Researcher: The target is a bacterial RNA polymerase sigma-70 region 4 domain-containing protein, or one domain of it: MDDNRRHLLAKVAYLYYIQGRTQSQIATELNIYRTTISRMLQQARQQHIVTIQIEDFNPQLFNLEEKLKQRFNLKNAIIG

The starting design is a 69-residue minibinder: NSIRSRLKQILFIIYEMAQEELVNRVDRLRAEKKRASGSERRRIAREIRALNRALDELEEAYRRAMRAL

This is the structural model for those sequences.
């Protein structure tokens, strides 16, 4: 990943998580598709430019996400 | 407390999965739109706009729910 891409991902994440702008607002400001903003935020998390920290992190809930992704090809249904 | 944290994690996971599904559908429609013309192209453009509105509504609902936790 080059430095320009990393800086763009960081900028998008800053606008979203710190400034609280919506993805559509960021898309309009940067003249980028709204769905591209969604993918950039995913990339920023995956590449550890941003870390989502939730107090008392539960590894079992993290494993749940992986299991749901494995089943996801069926549908996006969560049974609580 | 830990219950609130678990609910936030679950909500985040649900939102991410729902958003990804809609984003993927928009991307498939954009690829289809490139091959379409005339009224079919306009129909696909309307569907993309509707899905983008659905994504905005989903984001708003997610943010509201997270603030409530």
């Amino acid at each position: 990943m080059d430095d320009n891409r990393r800086h763009l991902l960081a900028k998008v994440a800053y606008l979203y998580y710190i400034q609280g702008r919506t993805q559509s607002q960021i898309a309009t400001e940067l003249n980028i598709y709204r769905t591209t903003i969604s993918r950039m935020l995913q990339q920023a998390r995956q590449q550890h430019i941003v870390t989502i920290q939730i107090e008392d992190f539960n590894p079992q809930l993290f494993n749940l996400e992986e299991k749901l992704k494995q089943r996801f090809n069926l549908k996006n249904a969560i049974i609580g | 407390n830990s219950i609130r944290s678990r609910l936030k994690q679950i909500l985040f996971i649900i939102y991410e999965m729902a958003q990804e599904e809609l984003v993927n559908r928009v991307d498939r429609l954009r690829a289809e739109k490139k091959r379409a013309s005339g009224s079919e192209r306009r129909r696909i453009a309307r569907e993309i706009r509707a899905l983008n509105r659905a994504l905005d509504e989903l984001e708003e609902a997610y943010r509201r729910a997270m603030r409530a936790l």

Where does it sit?

Modeller: Binder helix 1 runs from a largely hydrophobic patch around target I52, I54 and L68, past target R45, to target T35 and R39. Helix 2 meets a polar region around target Y16, Q23 and R34. All structures and outcomes here come from evaluating computer-generated interfaces, not from measurement.

Researcher: The first round makes two swaps in the binder, S to G at position 5 and Q to A at position 9. What happens?

Modeller: The pair is predicted to bind better and becomes the running best. Early in helix 1, S5 hydrogen-bonds to the backbone of target E55, whereas G5 only grazes that loop. Q9 rests on target I54 and L61, while A9 meets F57, and binder F12 gains target P59. Smaller side chains may let the helix settle differently, but neither swap can be credited alone.

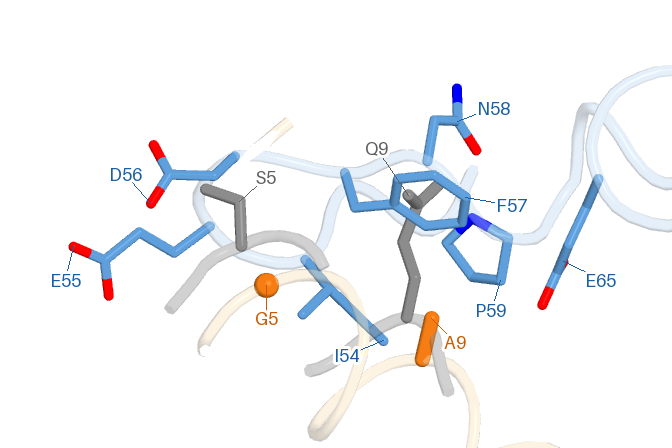
S to G at position 5 and Q to A at position 9 near target I54, E55 and F57, with old side chains gray, new ones orange and target residues blue. In every panel, a dashed line is a polar contact in that particular model; the description keeps to bonds found in a majority of the models.

Researcher: What about Q to H at position 19?

Modeller: It is less likely to bind, by the model, so Q19 stays. Midway along helix 1, glutamine hydrogen-bonds to target Q23 and S38, while histidine bonds to R34 instead. Binder E59 also loses a bond to target Q23, suggesting that the ring disturbs a shared polar network.

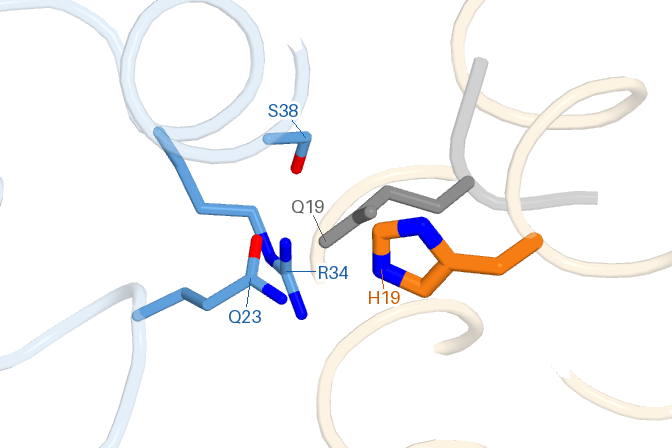
Q to H at position 19, with target Q23, R34 and S38.

Researcher: And G to S at position 5 with V to E at position 23?

Modeller: Together they are predicted to bind far worse and are dropped. S5 regains its bond to the target E55 backbone. V23 lies against target T35 and R39, while E23 forms a salt bridge with R34 and a hydrogen bond to T35. Partly burying a charge may cost more than those bonds repay, though the swaps are not tested separately.

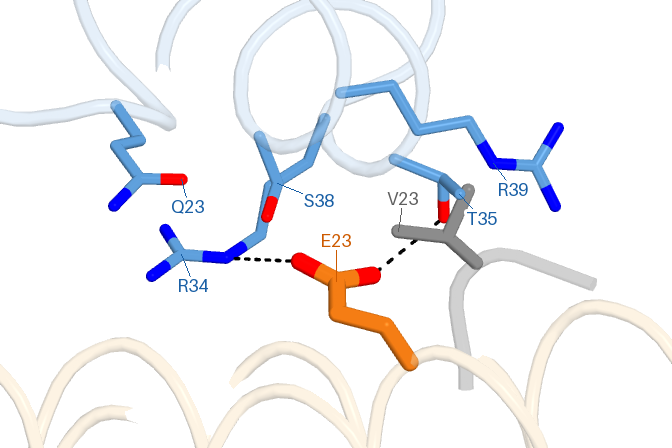
V to E at position 23, with target R34, T35, S38 and R39.

Researcher: How does D to E at position 27 fare?

Modeller: It is predicted to stabilize the complex and joins the running best. Either acid on helix 1 forms a salt bridge with target R39. Glutamate's extra methylene may allow a more relaxed geometry, although the contacts alone don't explain the gain.

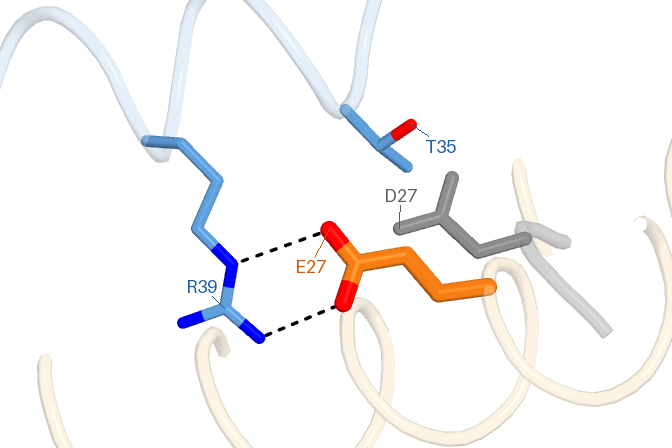
D to E at position 27, with target T35 and R39.

Researcher: What does K to M at position 8 do?

Modeller: Predicted binding is about the same, so K8 stays. Both side chains lean on target I54 from helix 1, so methionine probably just stands in for lysine's hydrocarbon stem.

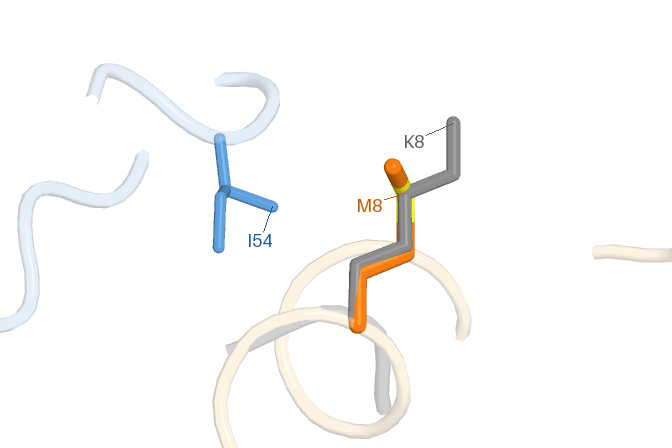
K to M at position 8, beside target I54.

Researcher: And S to K at position 2?

Modeller: The model finds it about as likely to bind, and it is not kept. S2, at the tip of helix 1, has no lasting target contact, and lysine only brushes target D56 without forming a salt bridge.

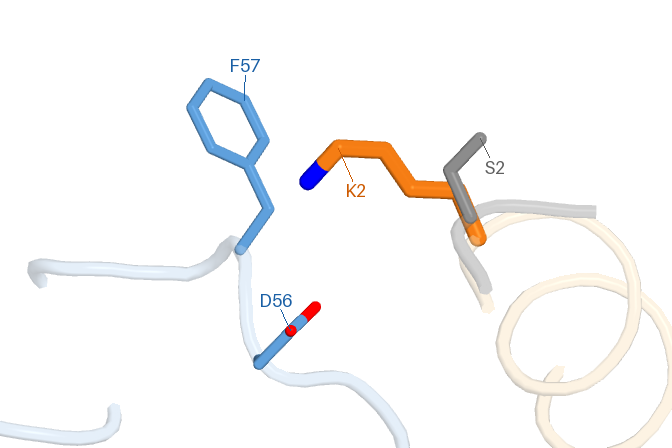
S to K at position 2, with target D56 and F57.

Researcher: What comes of R to P at position 63?

Modeller: This swap is predicted to destabilize the complex greatly, so R63 remains. From helix 2, arginine lies against target Y16 and hydrogen-bonds to the backbone of G20 and R21. Proline holds none of these contacts, and the binder shifts on the target. Both the lost bonds and proline's tendency to disrupt helices could contribute.

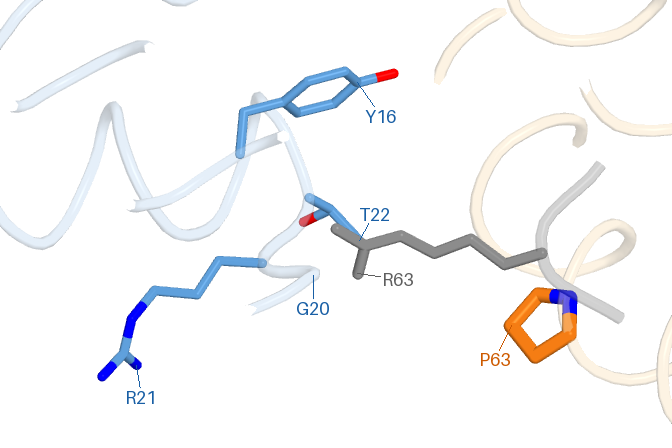
R to P at position 63, with target Y16, G20 and R21.

Researcher: How about E to L at position 16?

Modeller: The design is more likely to bind, by the model, and becomes the running best. E16, on helix 1, forms a salt bridge with target R45. Leucine instead nestles against that arginine, and binder M17 gains contact with target L68. Arginine offers a hydrocarbon stem as well as a charge, and leucine may exploit it without the cost of stripping water from an acid.

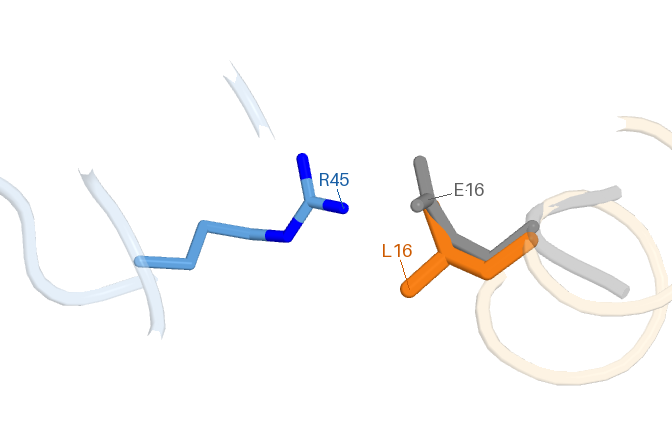
E to L at position 16, beside target R45.

Researcher: This round has K to I at position 8. What changes?

Modeller: Predicted binding hardly moves, and K8 is retained. In the current design, lysine touches target I54 and forms a salt bridge with E55, while isoleucine keeps only I54. New contacts at the binder's N-terminus may compensate, or the bridge may be worth little.

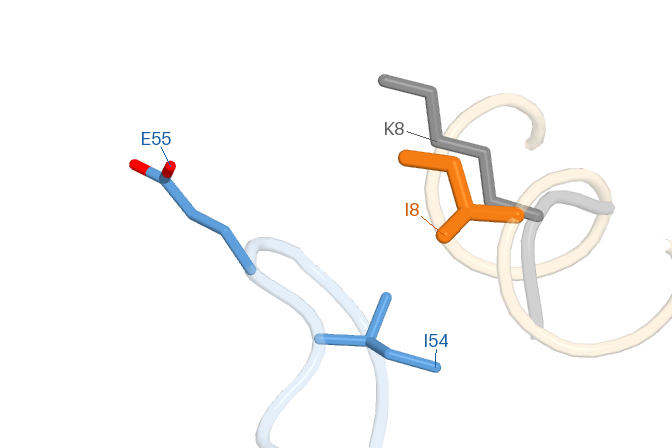
K to I at position 8, with target I54 and E55.

Researcher: And F to L at position 12?

Modeller: It is predicted to bind about equally well, leaving the running best unchanged. The ring on helix 1 spans target I52, I54 and P59, whereas leucine reaches only I52. A smaller hydrophobic group apparently suffices.

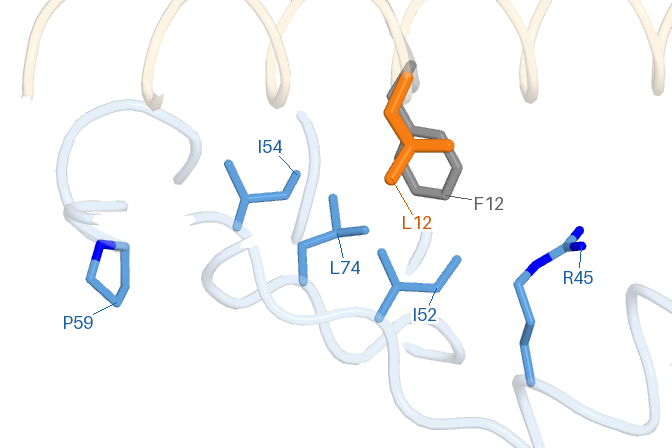
F to L at position 12, with target I52, I54 and P59.

Researcher: What about I to Q at position 13 with E to A at position 21?

Modeller: The pair leaves predicted stability about level and is not carried forward. I13 sits among target P59, L64, E65 and L68, while glutamine finds no steady partner. Position 21, also on helix 1, has none either way. The contacts don't explain why losing that packing costs so little, and one swap could mask the other.

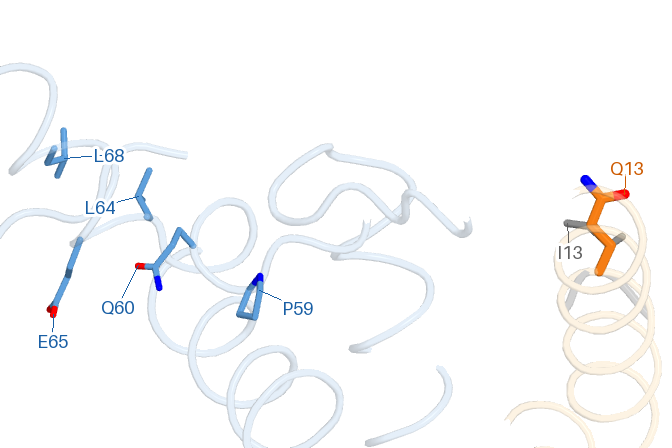
I to Q at position 13, with target P59, L64, E65 and L68.

Researcher: How does V to Y at position 23 do?

Modeller: It is far less likely to bind, by the model, so V23 stays. Valine fits against target T35 and R39, but with tyrosine the binder cannot be placed reliably. The ring may be too bulky. Together with the glutamate round, this suggests a preference for something small and nonpolar.

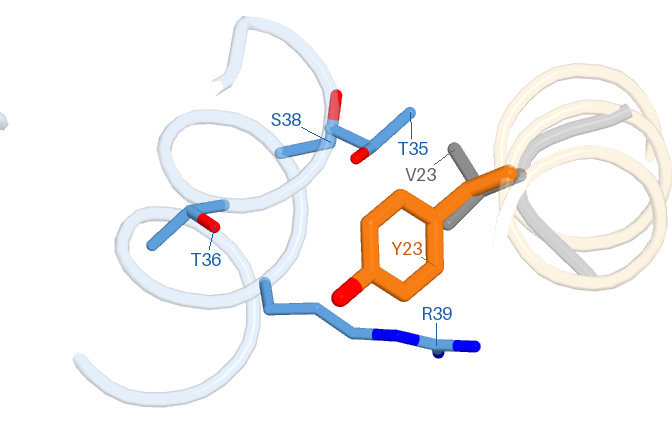
V to Y at position 23, laid onto the earlier design's pose, with target T35, S38 and R39.

Researcher: And E to D at position 20?

Modeller: Binding is predicted to be much the same, and E20 is kept. Glutamate on helix 1 only skims target R39, Q42 and K69, while aspartate forms a salt bridge with R39. That arginine already pairs with binder E27, so another acid may add little.

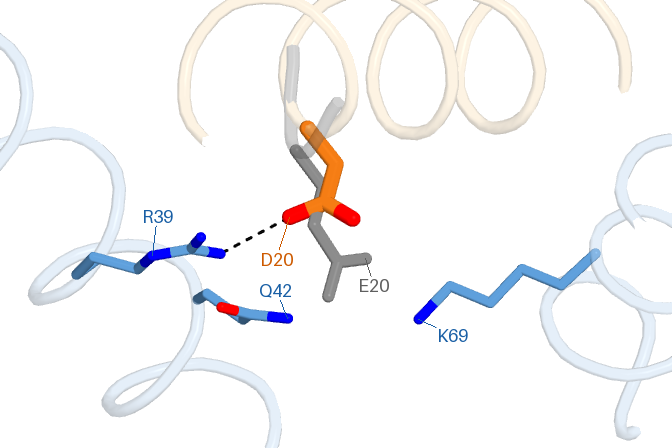
E to D at position 20, with target R39, Q42 and K69.

Researcher: What does A to G at position 18 do?

Modeller: It is predicted neither to stabilize nor to destabilize the complex appreciably, so A18 remains. Neither residue engages the target steadily. Glycine usually weakens helices, but no penalty shows at this spot on helix 1.

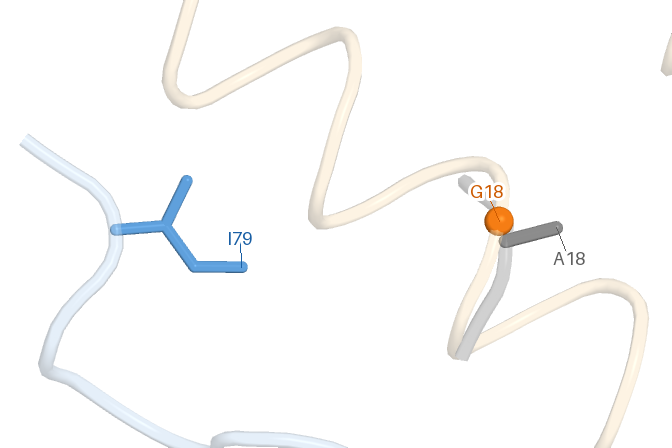
A to G at position 18, with target I79.

Researcher: What about N to E at position 52?

Modeller: The modelled likelihood of binding stays about the same, and the swap is dropped. From helix 2, asparagine grazes target R34 and T35, and glutamate grazes only R34. The added charge forms no salt bridge, probably because it sits at the rim of the interface.

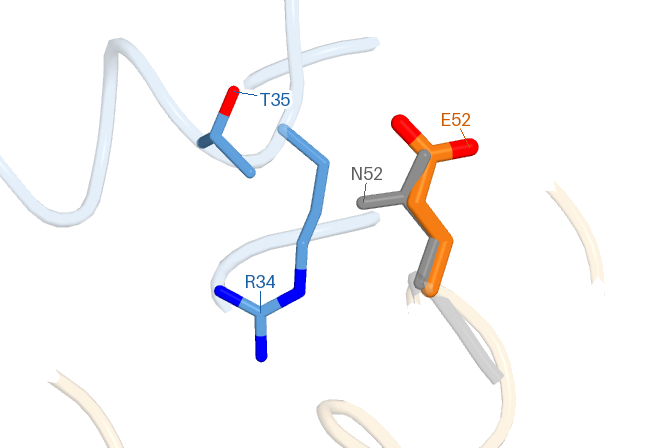
N to E at position 52, with target R34 and T35.

Researcher: How does E to R at position 59 fare?

Modeller: It is predicted to bind much worse, so E59 stays. This glutamate on helix 2 hydrogen-bonds to target Y16 and to both the side chain and backbone of Q23, while resting on T22. The arginine variant has no dependable placement. Putting a long, positive hydrogen-bond donor in place of an acceptor probably breaks that network.

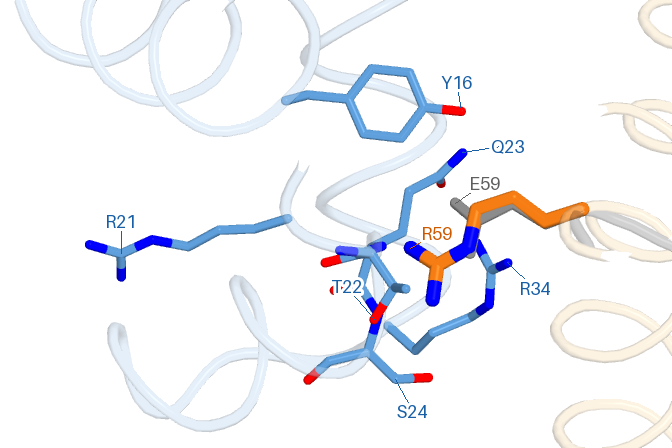
E to R at position 59, laid onto the earlier design's pose, with target Y16, T22 and Q23.

Researcher: And E to N at position 59?

Modeller: A large destabilization is predicted, and the running best stands. Again the binder's placement is uncertain. Asparagine can accept hydrogen bonds, but it is shorter and neutral. Both swaps suggest that the site at target Y16 and Q23 needs glutamate's reach, its negative charge, or both.

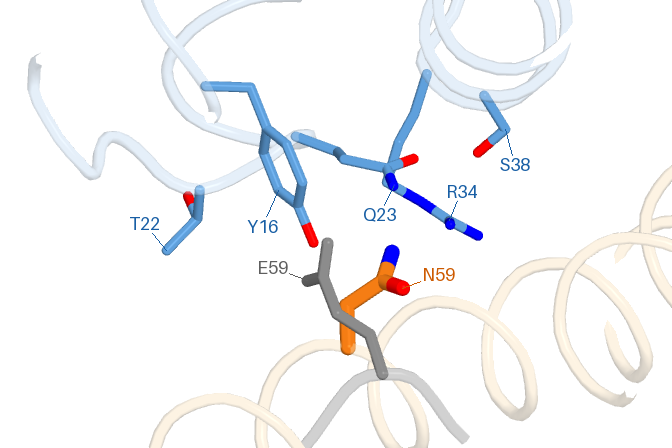
E to N at position 59, with target Y16, T22, Q23 and R34.

Researcher: Which design is best overall?

Modeller: The one carrying G5, A9, L16 and E27: NSIRGRLKAILFIIYLMAQEELVNRVERLRAEKKRASGSERRRIAREIRALNRALDELEEAYRRAMRAL

It is predicted to bind far better than the start, and its interface is modelled with confidence.

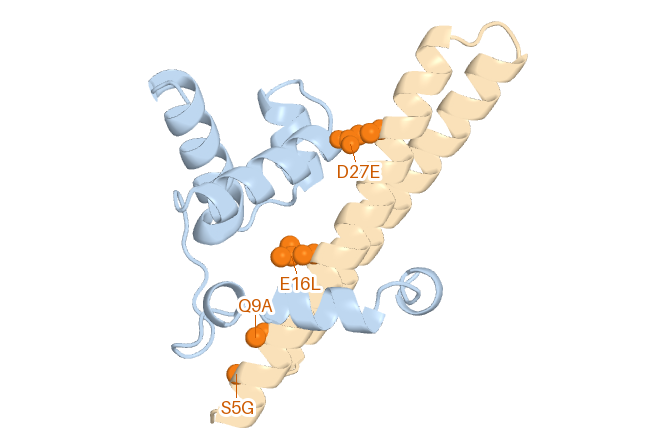
The whole final complex, with the target pale blue, the binder pale orange and side chains that differ from the start as orange spheres.

Researcher: So what does this target want from a binder?

Modeller: On helix 2, the predictions favor specific polar partners: E59 for target Y16 and Q23, and R63 for the backbone of target G20 and R21. Binder L55 and D56 also engage target R34, though neither is varied.

On helix 1, they favor Q19 bonding to target Q23, compact V23 against target T35 and R39, E27 pairing with that R39, and hydrophobic L16 against target R45. Small residues at binder positions 5 and 9 are favored as a pair. Binder F12, I13 and M17 cover the hydrophobic patch, although the swaps tried at positions 8, 12 and 13 are tolerated.

The predictions argue against proline at binder position 63, arginine or asparagine at 59, histidine at 19, and a bulky ring or probably an acid at 23. They also give little reason to add salt bridges for their own sake, since the fit of each side chain appears to matter more.